# Varying a nanobody against ribosomal protein uL22

The target is large ribosomal subunit protein uL22.

Target sequence: MSFRAAHRYARISPRKVRPLADMIRGRFADEALDILRYQPHRGARMLEKVLRSALGNAQDPDQNPGQTIRVDRLVVVDARVDGGPMFKRMRPRARGMAFLIKKRTSHIHVALEDINEL

Starting nanobody, numbered sequentially along its chain: QVQLVESGGALVQPGGSLRLSCAASGRTFSELSMLWYRQAPGKEREWVAYIARGTNATLYEDSVKGRFTISRDDARNTVYLQMNSLKPEDTAVYYCAAVSFTGRQIYKYWGQGTQVTVSS

Predicted starting complex, target first:
């Protein structure tokens, strides 16, 4: 049984988040949170939020009736960043010049499993 | 493709010590997180210990913490489980396992198991 969360259409480039996803893939969730806490990037805050959402889903009694979920046994089995749509913005630059800025998005996915279910 | 072969299982007396070994072949060992599981008669398989690839961070199931130590030797492609202060409830078949995370794919590998019996 996997406990999943996603942040679709995150306003961040995949290039900024993928290294962070790679760092946490295969780690216990508690270890992954500690790793992300020491990363200074905005992408780390976004990925941390998705990971905490997946942890919340694991602890939801409606999702796991009659079971006690050991949070300290949850492993990040998927940490994936897909490219989302790109959109364009016009930004003024010095002396009234404007140019096109491309804004990339990401779909951030996290899945957790109990280490006994590996 | 990974193959795992456990060894070192034996009959020991309560309070004794035993070291299990698991040799891995077929893939780069440093890319594998390594685990030990055990299955006692009539019970479901349970996780015992974990050692992370790269960092070698370790984690233990509560009932073995302080008694068992997982370690790895990447040069010999081998993971170990040092078991001290053995109790009859540690009697089980011990399985070596490996996980690899490549892209979206999770590859899980299992050894055939080695019997540990703790009895007077």
């Amino acid at each position: 049984m996997s406990f999943r969360a996603a942040h679709r259409y995150a306003r961040i480039s995949p290039r900024k988040v993928r290294p962070l996803a790679d760092m946490i893939r295969g780690r216990f969730a508690d270890e992954a949170l500690d790793i992300l806490r020491y990363q200074p990037h905005r992408g780390a805050r976004m990925l941390e939020k998705v990971l905490r959402s997946a942890l919340g889903n694991a602890q939801d009694p409606d999702q796991n009736p009659g079971q006690t979920i050991r949070v300290d046994r949850l492993v990040v089995v998927d940490a994936r960043v897909d490219g989302g749509p790109m959109f364009k913005r016009m930004r003024p630059r010095a002396r009234g010049m404007a140019f096109l800025i491309k804004k990339r998005t990401s779909h951030i996915h996290v899945a957790l499993e109990d280490i006994n279910e590996l | 493709q990974v193959q795992l072969v456990e060894s070192g299982g034996a009959l020991v007396q309560p309070g004794g010590s035993l070291r299990l070994s698991c040799a891995a072949s077929g893939r780069t060992f440093s890319e594998l997180s390594m685990l030990w599981y055990r299955q006692a008669p009539g019970k479901e398989r349970e996780w015992v210990a974990y050692i992370a690839r790269g960092t070698n961070a370790t984690l233990y199931e509560d009932s073995v913490k302080g008694r068992f130590t997982i370690s790895r030797d990447d040069a010999r492609n081998t993971v170990y489980l040092q078991m001290n202060s053995l109790k009859p409830e540690d009697t089980a078949v011990y399985y070596c396992a490996a996980v690899s995370f490549t892209g979206r794919q999770i590859y899980k590998y299992w050894g055939q198991g080695t019997q540990v019996t703790v009895s007077s």

Every structure and binding outcome here comes from a computed prediction, not a measurement.

## Step 1: R104->Q

The R104->Q variant is predicted to bind about as well as the starting nanobody, which remains the parent sequence. R104, in the binder's CDR3 loop, lies against the target's R80, putting like charges close together. Glutamine keeps the contact without the charge, so that repulsion seems to cost little.

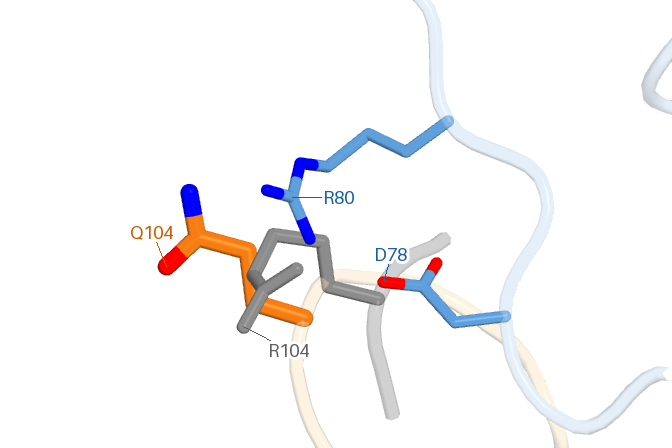
R104->Q near target D78 and R80, with the old side chain gray, the new one orange and target residues blue. Each close-up shows one of several predicted models, with close polar atoms joined by dashes; the discussion ignores those that don't recur across predictions.

## Step 2: R104->K

The binder is altered by R104->K, and its modelled grip stays much as it was. Lysine keeps the positive charge but only grazes the target's R80, which suggests that close packing here matters little too. The edit is set aside.

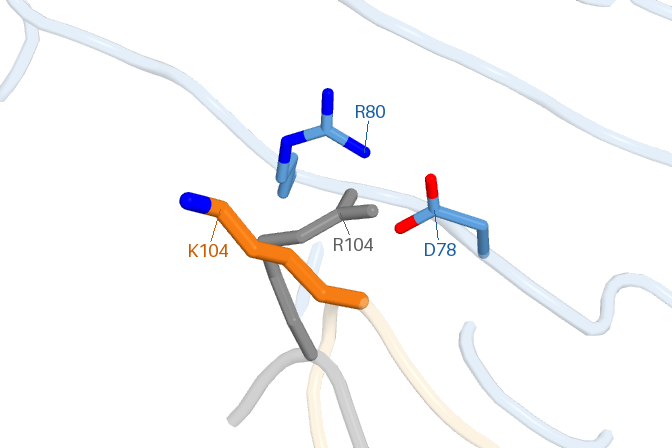
R104->K beside target D78 and R80.

## Step 3: A57->R

Introduced into the parent sequence, A57->R produces a gain in predicted binding and is carried forward. In CDR2, the small alanine hardly reaches the target's E31. Arginine extends to rest against target F28 and forms a salt bridge with D30 on a target helix. A long, positive side chain plausibly suits this spot, where an aromatic ring adjoins acidic residues.

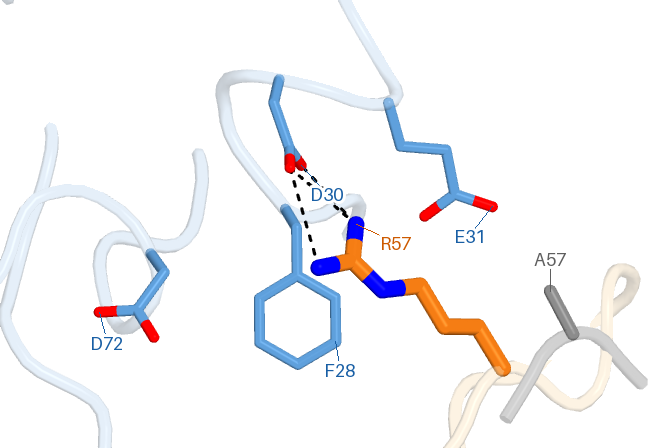
A57->R with target F28, D30, E31 and D72.

## Step 4: L59->W

With L59->W, computed binding comes out stronger than for the parent sequence. Leucine at this CDR2 position touches the target's F28 and R73. Tryptophan spreads across target R27, F28 and E31, and hydrogen bonds to E31. Its broad ring and polar NH probably outweigh losses elsewhere, including binder R53's hydrogen bond to the backbone of target R25. The parent sequence now carries A57->R/L59->W.

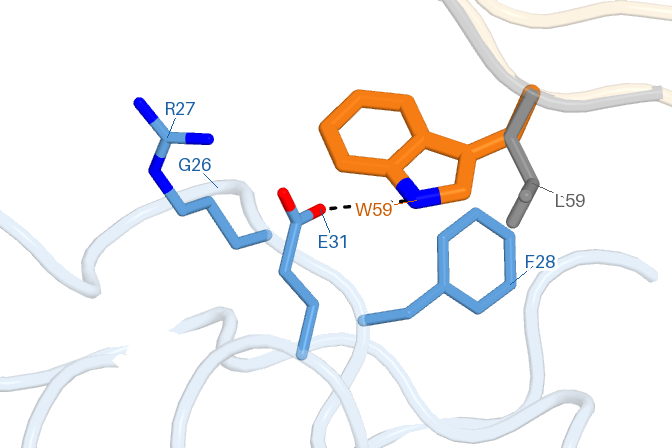
L59->W with target G26, R27, F28 and E31, the old binder overlaid on the new pose.

## Step 5: R104->I

For R104->I, the prediction is essentially unchanged binding, and the edit is not kept. In the current parent sequence, binder R104 meets target R80 and also forms a salt bridge with target D82. Isoleucine retains only the packing against R80. Losing an attraction and a repulsion together may cancel out, or neither may count for much.

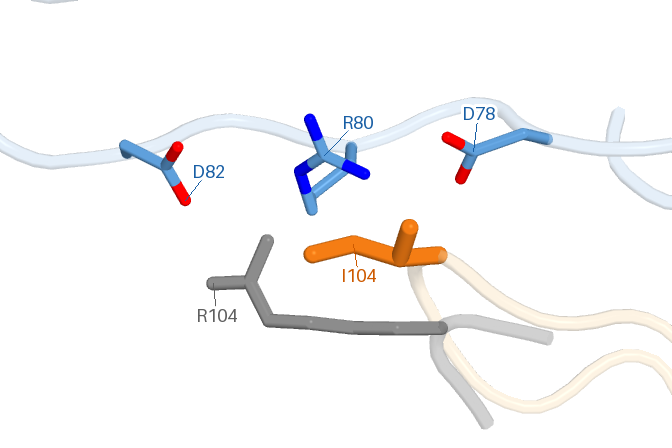
R104->I among target D78, R80 and D82.

## Step 6: Y50->I

The Y50->I variant is expected to bind far worse and is dropped. Y50, in CDR2, hydrogen bonds to the backbone of target G26 while nestling against target G26, F28 and I115. Isoleucine reaches only I115. The pose shifts, and the binder's L35 and Y37 lose contacts with that same residue, so the tyrosine appears to help seat its neighbours.

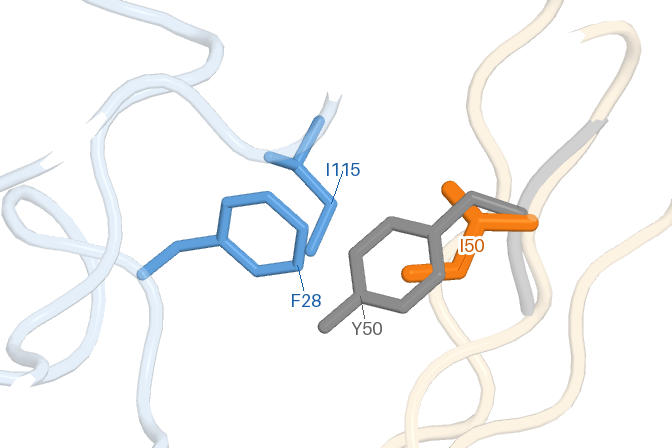
Y50->I with target F28 and I115, the old binder overlaid on the new pose.

## Step 7: L35->W

Altering the binder by L35->W greatly loosens its predicted grip, so leucine stays. Both side chains contact the target's I115 from CDR1, but with tryptophan present, binder Y50 loses its packing against target G26 and I115. The likely trouble is a bulky ring disturbing an important neighbour.

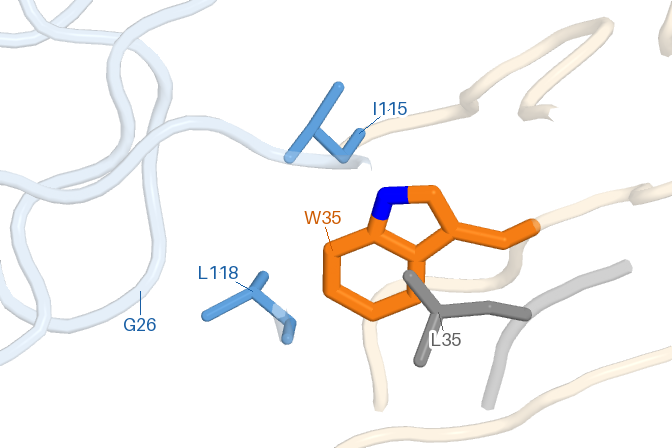
L35->W near target G26, I115 and L118.

## Step 8: Y50->V

Placed in the parent sequence, Y50->V produces a large loss in computed binding and is discarded. Valine still touches target I115, but gives up the tyrosine's contacts with target G26 and F28. The pose moves, and hydrogen bonds from binder Y37 and W47 to target I115 and N116, respectively, disappear. A short hydrophobic side chain seems a poor substitute for a ring tipped with a hydroxyl.

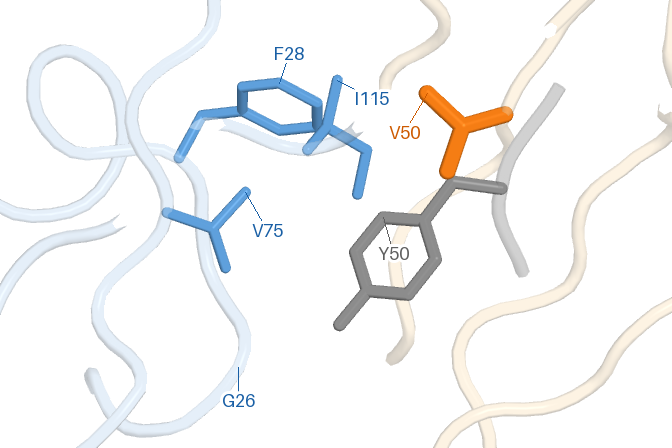
Y50->V with target G26, F28, V75 and I115.

## Step 9: L35->T

With L35->T, modelled binding comes out weaker, and the parent sequence stands. Leucine leans on the target's I115, whereas the shorter, more polar threonine finds no lasting contact with the target. That missing hydrophobic contact is the simplest explanation.

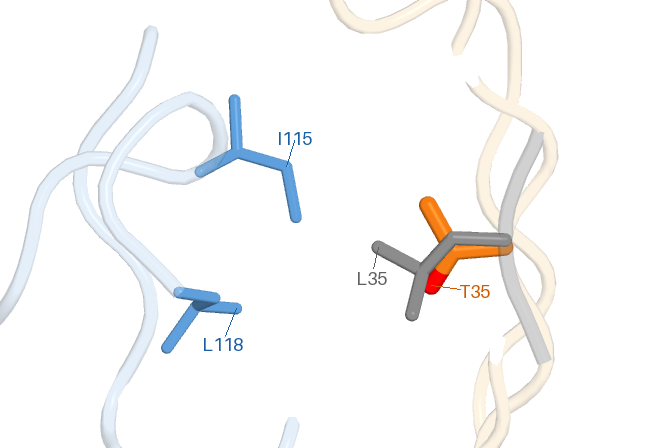
L35->T near target I115 and L118.

## Step 10: K108->V

For K108->V, the prediction is improved binding, and the edit joins the parent sequence. This CDR3 lysine lies against target L118 and hydrogen bonds to its backbone, while valine only brushes it, so the local contacts do not explain the gain.

The benefit may come from an accompanying shift in pose. Binder Y37 gains packing against target I115, and binder R53 hydrogen bonds to the backbones of target D22 and R25, although binder Y50 gives up some packing.

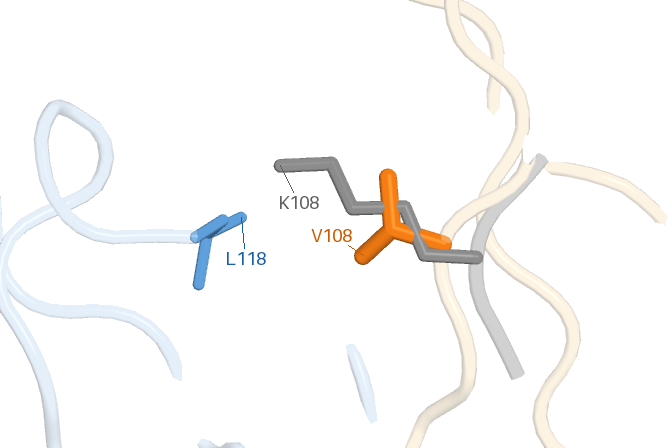
K108->V beside target L118, the old binder overlaid on the new pose.

## Step 11: G103->N

The G103->N variant is predicted to bind about as well as the parent sequence and is not adopted. This CDR3 position hydrogen bonds to target R25 through its own backbone, which asparagine can do as readily as glycine. The backbone of binder T102 also picks up a bond to that arginine, with no evident benefit.

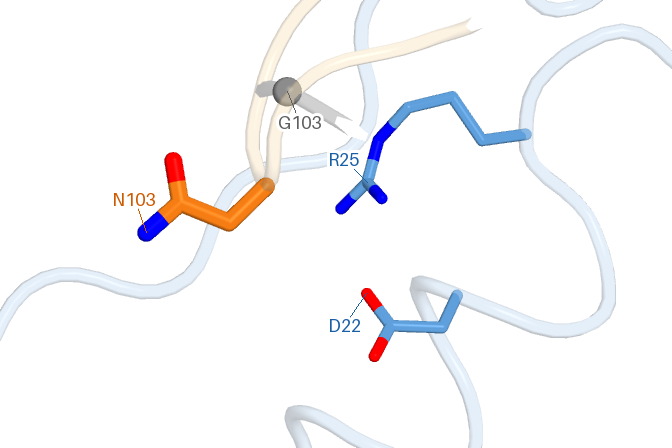
G103->N near target D22 and R25.

## Step 12: L35->Y

The binder is altered by L35->Y, and its computed grip loosens. The new tyrosine keeps contact with target I115 and hydrogen bonds to the backbone of target G26. However, binder Y50 loses its own bond to that backbone and engages target E31 instead. The two tyrosines may be competing for one site. Leucine is retained.

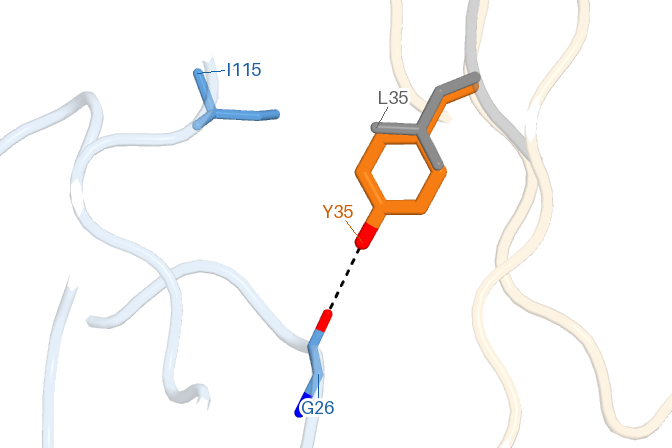
L35->Y with target G26 and I115.

## Step 13: T55->Y

Introduced into the parent sequence, T55->Y produces no real change in predicted binding and is left behind. The CDR2 threonine hydrogen bonds to target E31, while tyrosine has no stable partner. As the pose shifts, binder R53 loses hydrogen bonds to the target backbone and binder R57 gains a salt bridge with target E31, perhaps a roughly even trade.

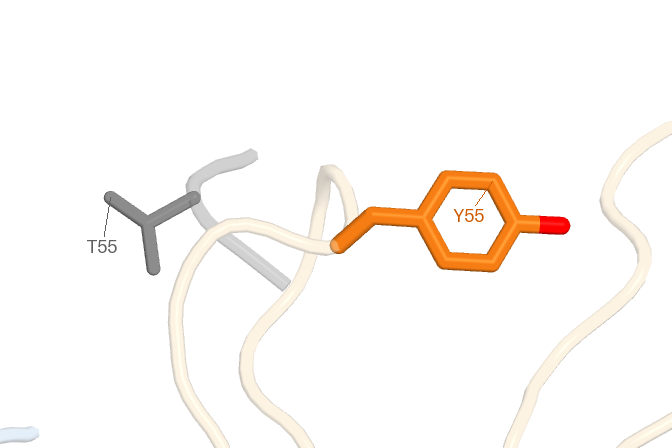
T55->Y, the old binder overlaid on the new pose, with no target residue near enough to draw.

## Step 14: Y50->L

With Y50->L, modelled binding comes out far weaker, so tyrosine stays. Leucine preserves contact with target F28 but cannot hydrogen bond to the backbone of target G26. Farther off, the backbone of binder R104 loses its bonds to target R25 and A79. Hydrophobic contact alone again appears insufficient at position 50.

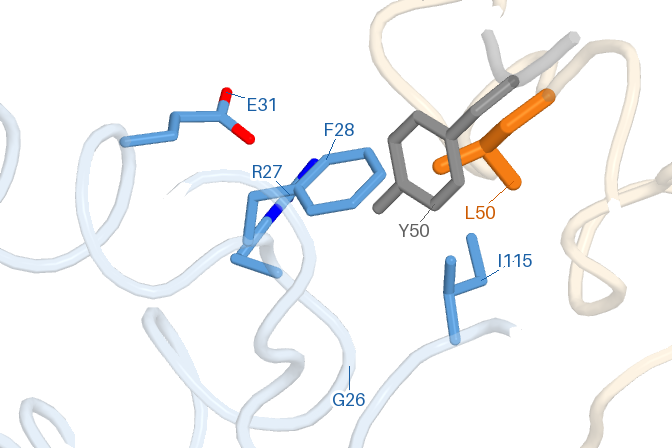
Y50->L among target G26, R27, F28, E31 and I115.

## Step 15: G103->D

For G103->D, predicted binding is about level with the parent sequence, which keeps its glycine. Aspartate behaves as asparagine does: the backbone bond to target R25 persists, and binder T102 adds its own. The negative charge forms no salt bridge with that arginine, consistent with a position that works through its backbone.

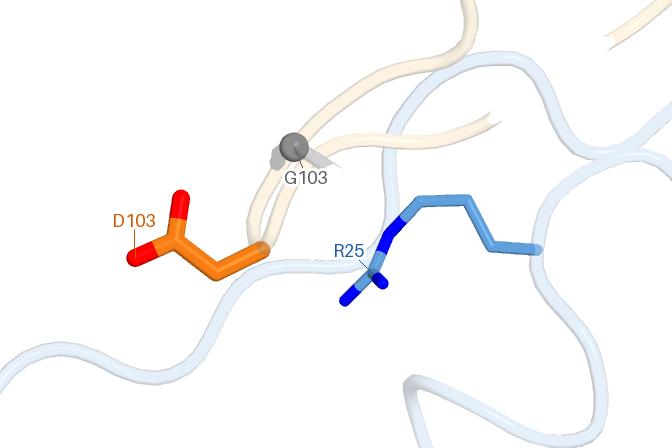
G103->D beside target R25.

## Step 16: T55->H

The T55->H variant is expected to bind about equally well and is not carried forward. Histidine exchanges the hydrogen bond to target E31 for a glancing contact with target R27. In the shifted pose, binder Y50 regains packing against target G26 and I115 while binder R53 loses hydrogen bonds, changes that may offset each other.

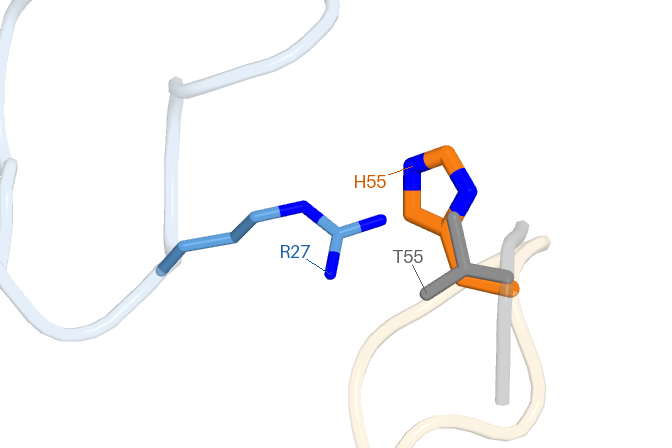
T55->H near target R27, the old binder overlaid on the new pose.

## Step 17: T55->E

Altering the binder by T55->E leaves its computed grip about where it was, and threonine stays. Glutamate replaces the hydrogen bond to target E31 with a salt bridge to target R27. The pose shifts, with binder Y50 again gaining packing and R53 losing hydrogen bonds. Even a complementary charge seems to bring no net advantage here.

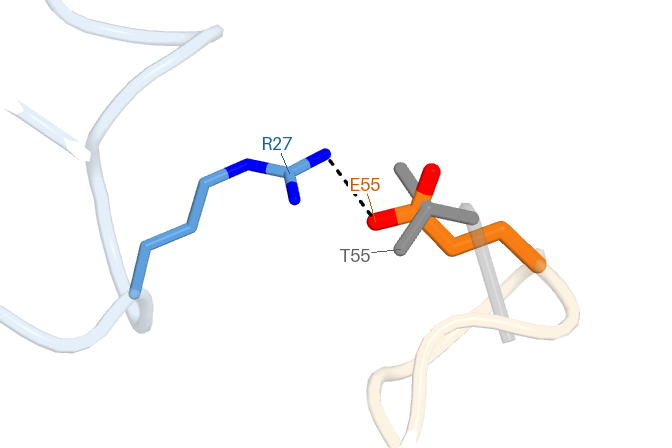
T55->E beside target R27, the old binder overlaid on the new pose.

## What this target wants from a binder

The best design in the series carries A57->R/L59->W/K108->V. It is predicted to bind far better than the starting nanobody, and its interface is modelled with confidence.

Its sequence: QVQLVESGGALVQPGGSLRLSCAASGRTFSELSMLWYRQAPGKEREWVAYIARGTNRTWYEDSVKGRFTISRDDARNTVYLQMNSLKPEDTAVYYCAAVSFTGRQIYVYWGQGTQVTVSS

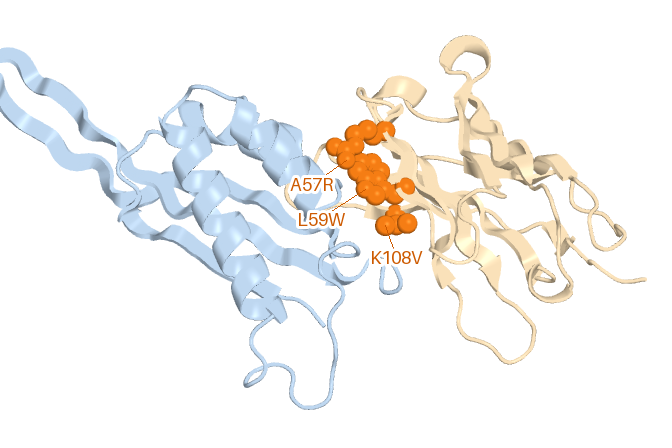
The whole final complex, with the target pale blue, the binder pale orange and side chains that differ from the start as orange spheres.

The predictions favor a binder that covers the target's loop residues R25 to F28 and I115. At binder position 50 they favor tyrosine, whose ring meets target F28 while its hydroxyl reaches the backbone of target G26. Each replacement tried removes both features, so their separate worth is unknown. Position 35 does best with leucine, apparently large enough to reach target I115 without disturbing binder Y50. The binder's framework residues Y37 and W47 also contact this patch, though no edit tests them.

Beside it, the predictions favor long or broad side chains facing the target's acidic helix. In the final model, binder R57 forms a salt bridge with target D34, having first paired with D30, and binder W59 covers target F28 and E31. At binder position 108, valine is preferred to lysine, possibly through its effect on the pose.

Binder positions 55, 103 and 104 tolerate every replacement tried without improving. The last two hydrogen bond through their backbones in the final model, which may help explain their tolerance.

The changes to avoid, on these predictions, are aliphatic replacements for binder Y50, and either a bulky aromatic or a small polar side chain in place of binder L35.